Interviewer: The target is an archaeal AbiEi antitoxin C-terminal domain-containing protein: MKKLELLRELAKVPVFSNKTVRDLTGKSGQYTRLVVHRMKREKLIREIERNKYTLHEDPLLIASSITWPSYISCWAALSHHHLTEQLPTAIHVVTTRSRKRREIEFGRARIVFIKTTPSRFFGFEKIQMGGLEVFMAEPEKALIDSALFHRASFSEISEMVEKNLESIDAEKLLDCLIRVGDGATARRFGYLLEHLGIESREKLGKFVGKSYTVLDYALPAGGRRDERWMVIDNVDPR

The starting nanobody, numbered sequentially, is: EVQLVESGGGVVQPGGSLRLSCVASRITSNLFMMAWYRQTPGNQRDWLATIFEGNYTLYADSVKGRFTVSRDNAKNTVYLQMNSLRPEDTALYYCRDESRDYWGQGTLVTVSS

This is the structural model for those sequences.
């Protein structure tokens, strides 16, 4: 296989390894190490981490392929779905896998891995982006993940939901909250949705317990107590 | 439109085994995230297991070690092998395409003596 043909085949995947090169060329491990070394030296490929390389410069194209399984969520997913005009400062990747390094620098971007449980690993889709397959949280799950993992303040999430209510599937959001099963998160969204005129108590009322949770975990804890949801509303009512 | 059809349900004694199948049709040959659920009357559907493209699997704690999900890509089929069955495993079992949010019609499993 000629060098240009190899590069063309490698460009068809977001991330590749020495094994990928060996399988494509049918050559030895020694040959493979030489070829990869030369491509790195010539700046044709980038090393993401040990034995993980890419021809692509856009971190969104590669982030969900570094550790399998995983999906892009939080700010990057919210921005992808046009729920915010704010540009993400990091690309958050949700995975069921443990990682030694939770953050990777890739060019000027930070890729941040968030470990979750198997029961919470859902609500994403495979999409085409730049000719590649990328795993991206759906709008509803990106909102929930942002709250669950505290990657956006609940004030920011509330604003995104309010401004984009017609493009958010409320029944899907409620069903996702039930499946995630986090009481504080479910109550925060239930409180929000009810104030937006969306029936939420029928499905989420089971999460209302005896203790209060703060509505916005990023703000000081004082505020108005809501006994319907057992939430302390510490958010500026703007 | 994807169509999912479960089969293999039936009556089995406690401690027995059963293998469910879920055949997908009218698809683009991409079953990248398939799952099994079960439902008892008056309750929500409970997630049991997920299988991804490449055969990575996830299990609910309640069935880990007893149930095994697998797939045959050539047949567009996902399987649930259920071992050491208990009366509380009696339920309507569904498969779901998690990426397209499509459900099968369900197949009934009854575990009783």
């Amino acid at each position: 296989m000629k060098k240009l043909e190899l590069l063309r085949e490698l460009a068809k995947v977001p991330v590749f390894s020495n094994k990928t090169v060996r399988d494509l060329t049918g050559k030895s491990g020694q040959y493979t190490r030489l070829v990869v070394h030369r491509m790195k030296r010539e700046k044709l490929i980038r090393e993401i981490e040990r034995n993980k390389y890419t021809l692509h410069e856009d971190p969104l194209l590669i982030a969900s392929s570094i550790t399998w399984p995983s999906y892009i969520s939080c700010w990057a997913a919210l921005s992808h779905h046009h729920l915010t005009e704010q540009l993400p400062t990091a690309i958050h990747v949700v995975t069921t896998r443990s990682r030694k390094r939770r953050e990777i620098e890739f060019g000027r971007a930070r890729i941040v891995f968030i470990k979750t449980t198997p029961s919470r690993f859902f609500g994403f889709e495979k999409i085409q982006m730049g000719g590649l397959e990328v795993f991206m949280a759906e709008p509803e799950k990106a909102l929930i993940d942002s709250a669950l993992f505290h990657r956006a303040s609940f004030s920011e999430i509330s604003e995104m939901v309010e401004k984009n209510l017609e493009s958010i599937d409320a029944e899907k959001l409620l069903d996702c909250l039930i499946r995630v099963g986090d009481g504080a998160t479910a109550r925060r969204f239930g409180y929000l949705l009810e104030h937006l005129g969306i029936e939420s108590r029928e499905k989420l009322g089971k999460f209302v317990g005896k203790s209060y949770t703060v509505l916005d975990y990023a703000l000081p804890a004082g505020g108005r107590r809501d006994e319907r949801w057992m939430v302390i509303d510490n958010v500026d009512p703007r | 439109e994807v169509q999912l059809v479960e089969s293999g349900g039936g009556v089995v004694q406690p401690g027995g085994s059963l293998r469910l199948s879920c055949v997908a049709s009218r698809i683009t040959s991409n079953l990248f995230m398939m799952a099994w659920y079960r439902q008892t009357p008056g309750n929500q559907r409970d997630w049991l297991a997920t299988i991804f493209e490449g055969n990575y699997t996830l299990y609910a704690d309640s069935v880990k070690g007893r149930f095994t999900v697998s797939r045959d890509n050539a047949k567009n089929t996902v399987y649930l092998q259920m071992n050491s069955l208990r009366p509380e495993d009696t339920a309507l079992y569904y498969c779901r395409d998690e990426s397209r949010d499509y459900w099968g019609q369900g197949t009934l499993v009854t575990v009783s003596s």

Designer: Every structure and binding effect here is inferred by computation, not measured.

Interviewer: What happens with F52Y+Y59I in the nanobody's CDR2?

Designer: It ranks far worse than the start. F52 originally lies against target W68, F121 and F124, while Y59 only grazes target P118. An added hydroxyl may suit that aromatic patch poorly, but the variant has no reliable placement to check this against.

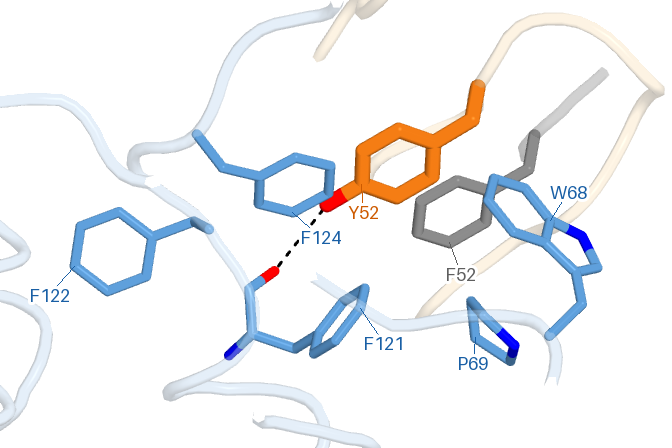
F52Y near target W68, F121 and F124, with the old side chain gray, the new one orange and target residues blue. Throughout, dashed lines are the polar contacts of just the one model drawn; some don't hold up in repeat predictions, and the text doesn't count them.

Interviewer: And F32W+F52L?

Designer: Predicted affinity rises sharply, making this the incumbent. In CDR1, W32 keeps phenylalanine's contacts with target F124, K126 and F135 and adds E125. L52 retains target F121, trading W68 and F124 for P69. The binder's E53 gains a backbone hydrogen bond to target W68, while Y56 loses its bond to target T96. A broader ring beside a smaller hydrophobe may fit better, though neither change is tested alone.

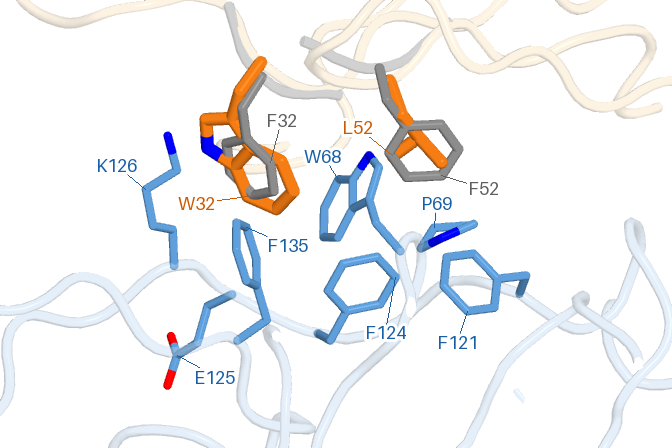
F32W+F52L with target P69, F121, F124, K126 and F135.

Interviewer: What about Y56F+L58F, also in CDR2?

Designer: It is predicted to bind much more weakly. Position 56 swaps target R97 for W68, position 58 loses target T96, and L52 leaves target F121. The missing hydroxyl or the bulkier ring at 58 could be responsible.

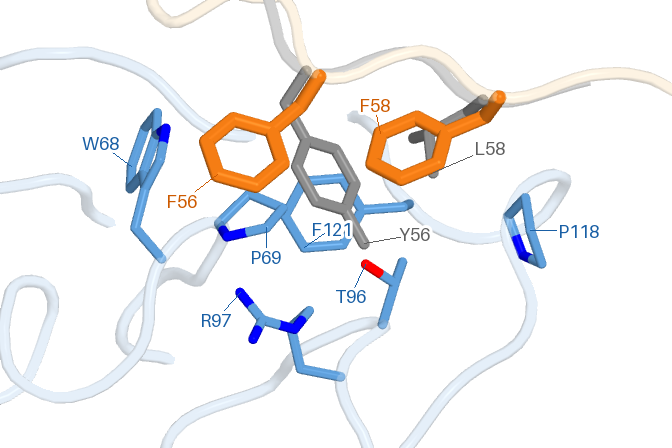
Y56F+L58F among target W68, P69, T96, R97, P118 and F121.

Interviewer: How does M33F+S99G fare?

Designer: It ranks better and becomes the incumbent. In CDR1, F33 reaches target F122 as well as F124, where methionine meets only F124 in the previous incumbent. The binder's E53 and Y56 also settle against target W68. Position 99, in CDR3, makes no lasting contact either way. Aromatic packing is a plausible explanation, but glycine could contribute through loop shape.

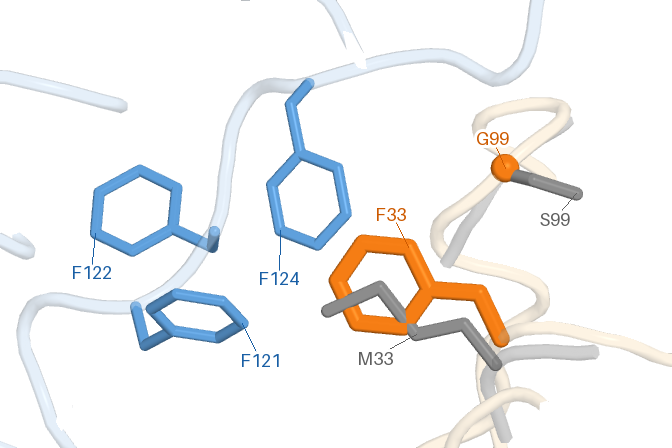
M33F+S99G, with target F121, F122 and F124.

Interviewer: Suppose we add L58V+D101P?

Designer: Predicted affinity falls steeply. Leucine spans target T96, P118 and F121, whereas the shorter valine reaches only P118. In CDR3, proline removes D101's salt bridge to target K172, along with its proximity to the like-charged E138. Y56 regains its hydrogen bond to target T96, but it and E53 stop packing against target W68.

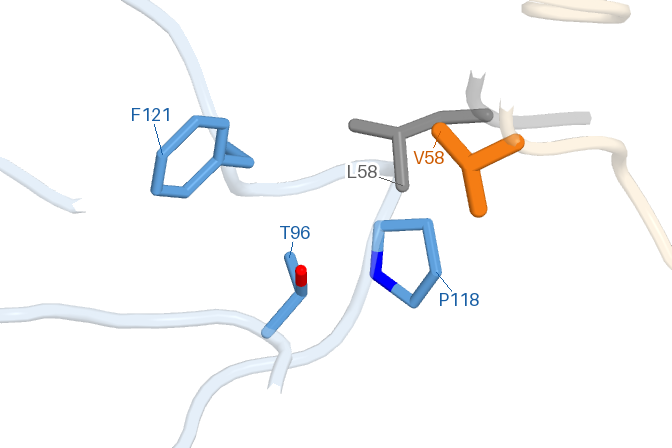
L58V beside target T96, P118 and F121.

Interviewer: What does L52F+E53W do?

Designer: That ranks far below the incumbent, and no dependable binding arrangement emerges. In the incumbent, L52 nestles against target P69, F121 and F124, and E53 forms a salt bridge with target K126, despite nearby E133. Tryptophan cannot make that bridge, and adjacent large rings may crowd the loop.

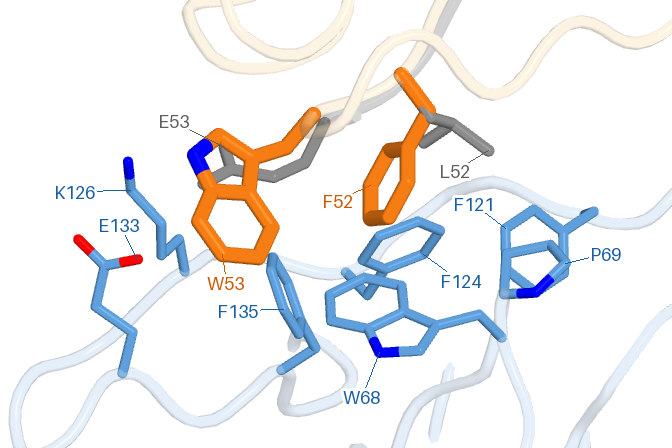
L52F+E53W near target W68, F121, F124, K126 and E133.

Interviewer: And L58M+Y59F?

Designer: Predicted affinity is essentially unchanged, so the incumbent stays. Methionine covers target T96, P118 and F121 just as leucine does, suggesting that a flexible hydrophobe of similar size fits. Position 59 loses its marginal touch on target P118, and E53 and Y56 their packing against target W68, without evident net cost.

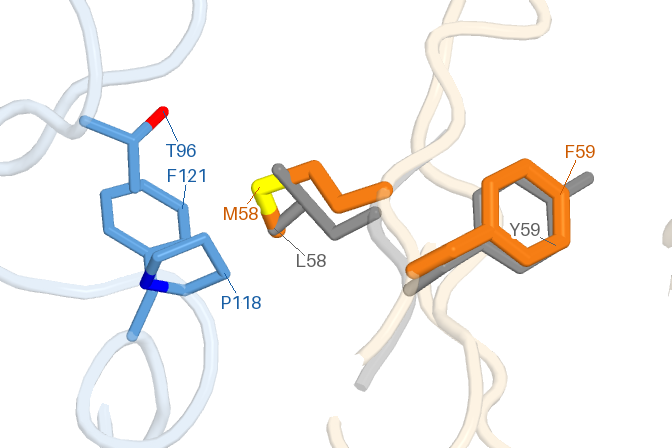
L58M+Y59F with target T96, P118 and F121.

Interviewer: How about Y56H+L58I?

Designer: It ranks much worse, with no trustworthy placement. The incumbent's Y56 rests against target W68, P69 and R97. Histidine is smaller and more polar, while isoleucine branches closer to the backbone than L58, so either might spoil the fit.

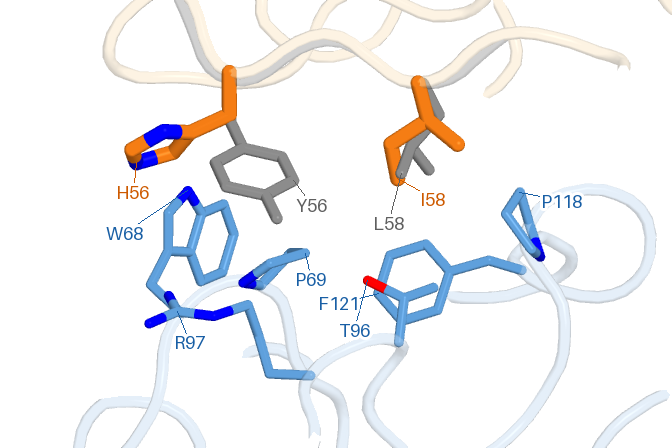
Y56H+L58I, overlaid on the earlier design's pose, with target W68, P69, T96, R97, P118 and F121.

Interviewer: What comes of F33L+Y56W?

Designer: The design is predicted to bind far more weakly. L33 keeps target F124 but loses F122, while W56 has the same neighbours as tyrosine. L52 moves from target P69 to W68, and E53 stops packing against W68. Lost coverage at 33 or extra bulk at 56 may matter.

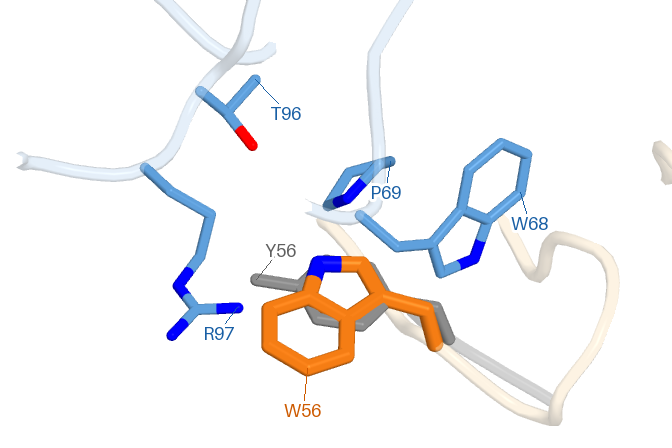
Y56W among target W68, P69, T96 and R97.

Interviewer: What if we revert CDR1 with W32F+F33M?

Designer: Predicted affinity falls a long way. F32 touches the same target residues as tryptophan, though with a smaller ring, and M33 loses target F122. At target W68, packing by L52 replaces that by E53 and Y56.

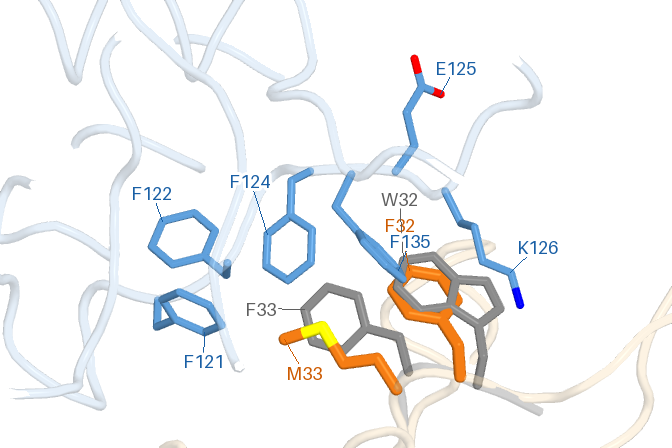
W32F+F33M with target F122, F124, E125, K126 and F135.

Interviewer: And F33H+L52G?

Designer: It ranks far worse. H33 retains only target F124, and glycine gives up leucine's contacts with target P69, F121 and F124. The nanobody shifts, bringing framework W47 against target R179 and taking Y56 off target R97. Stripping hydrophobic surface from this patch probably leaves it poorly filled.

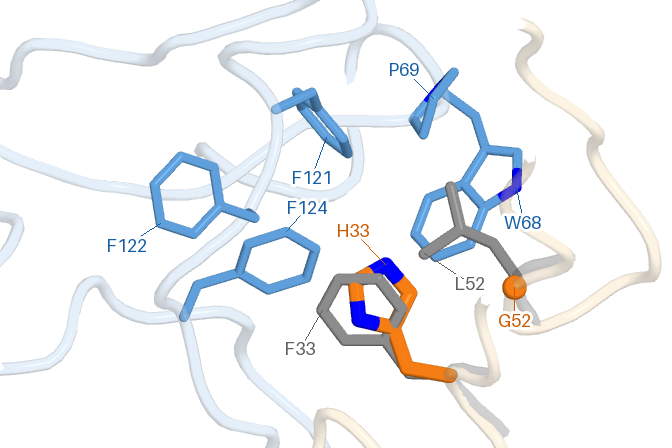
F33H+L52G near target P69, F121, F122 and F124.

Interviewer: What happens with F33M+D101G?

Designer: It ranks about level with the incumbent, which stays. M33 again loses target F122, and glycine removes both the bridge to target K172 and the likely repulsion from E138. So neither F33 nor D101 looks indispensable, although the changes could offset each other. Since W32F+F33M shares the methionine, this points tentatively to the loss of W32 in that design.

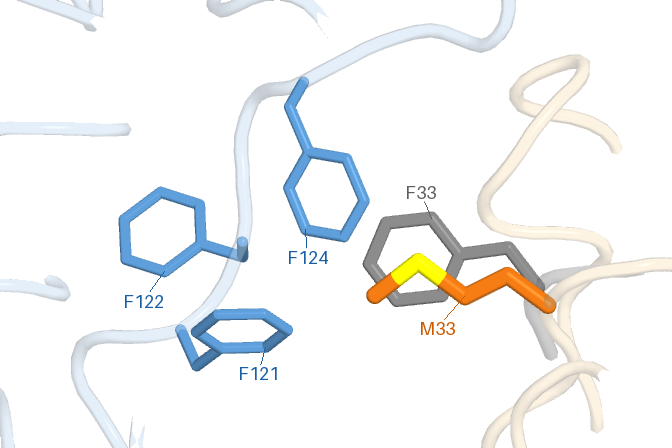
F33M beside target F121, F122 and F124.

Interviewer: How does W32D+L52M do?

Designer: Predicted affinity falls heavily, and the model cannot place the nanobody with confidence. Aspartate substitutes a small, charged group for the ring covering target F124, E125, K126 and F135. That seems a poor match, though methionine replacing L52 may also contribute.

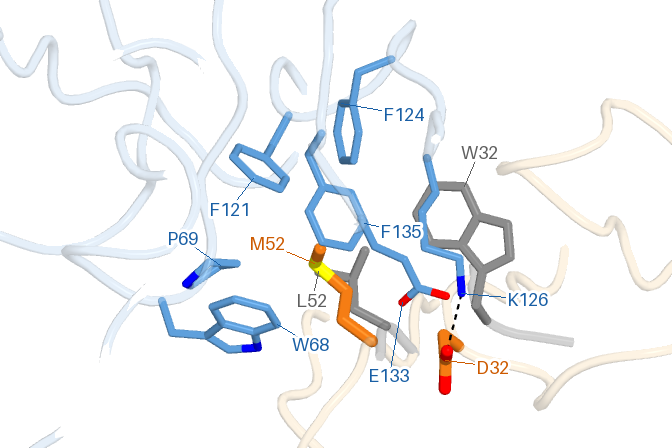
W32D+L52M with target P69, F121, F124, K126 and F135.

Interviewer: And Y56W+D101E?

Designer: It is predicted to bind much more weakly. W56 still meets target W68, P69 and R97, and E101 keeps aspartate's charged neighbours, target K172 and E138. Only E53's packing against target W68 disappears, so the contacts hardly explain the drop. Both designs containing Y56W rank far worse, which casts suspicion on it without isolating it.

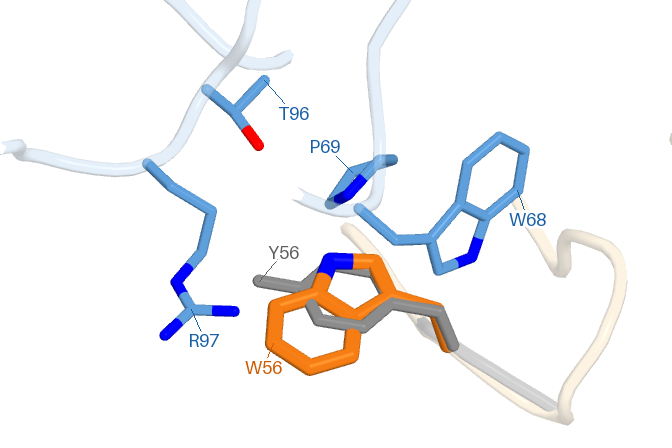
Y56W with target W68, P69, T96 and R97.

Interviewer: Which design is best overall?

Designer: The one carrying F32W+M33F+F52L+S99G, which ranks far better than the start and has a confidently predicted interface: EVQLVESGGGVVQPGGSLRLSCVASRITSNLWFMAWYRQTPGNQRDWLATILEGNYTLYADSVKGRFTVSRDNAKNTVYLQMNSLRPEDTALYYCRDEGRDYWGQGTLVTVSS

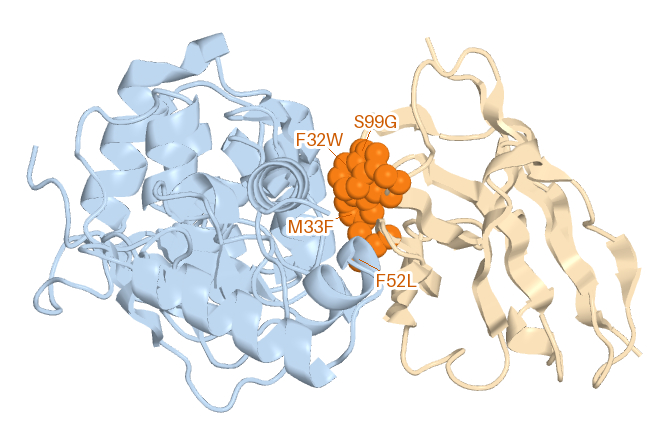
The final complex, with the target pale blue, the binder pale orange and side chains that differ from the start as orange spheres.

Interviewer: What does this target want from a binder?

Designer: The predictions favor hydrophobic coverage of its aromatic patch, though paired changes leave individual preferences uncertain. That means tryptophan at binder position 32, over target F124 and F135, and phenylalanine at 33, reaching target F122, with methionine tolerated alongside D101G. They favor leucine at 52 and leucine or methionine at 58, both against target F121, and tyrosine at 56, against target W68, P69 and R97.

Around that patch, the best model pairs binder E53 with target K126 and binder E98 with target R179. Framework Y37 and Q44 hydrogen-bond to target R179 and K206, and W47 covers target P118 and S119; these framework residues and E98 are never varied. The D101 bridge appears optional.

The predictions argue against designs that put a charge at 32, glycine at 52 or tryptophan at 53, replace Y56, or give 58 a ring or a branch close to the backbone.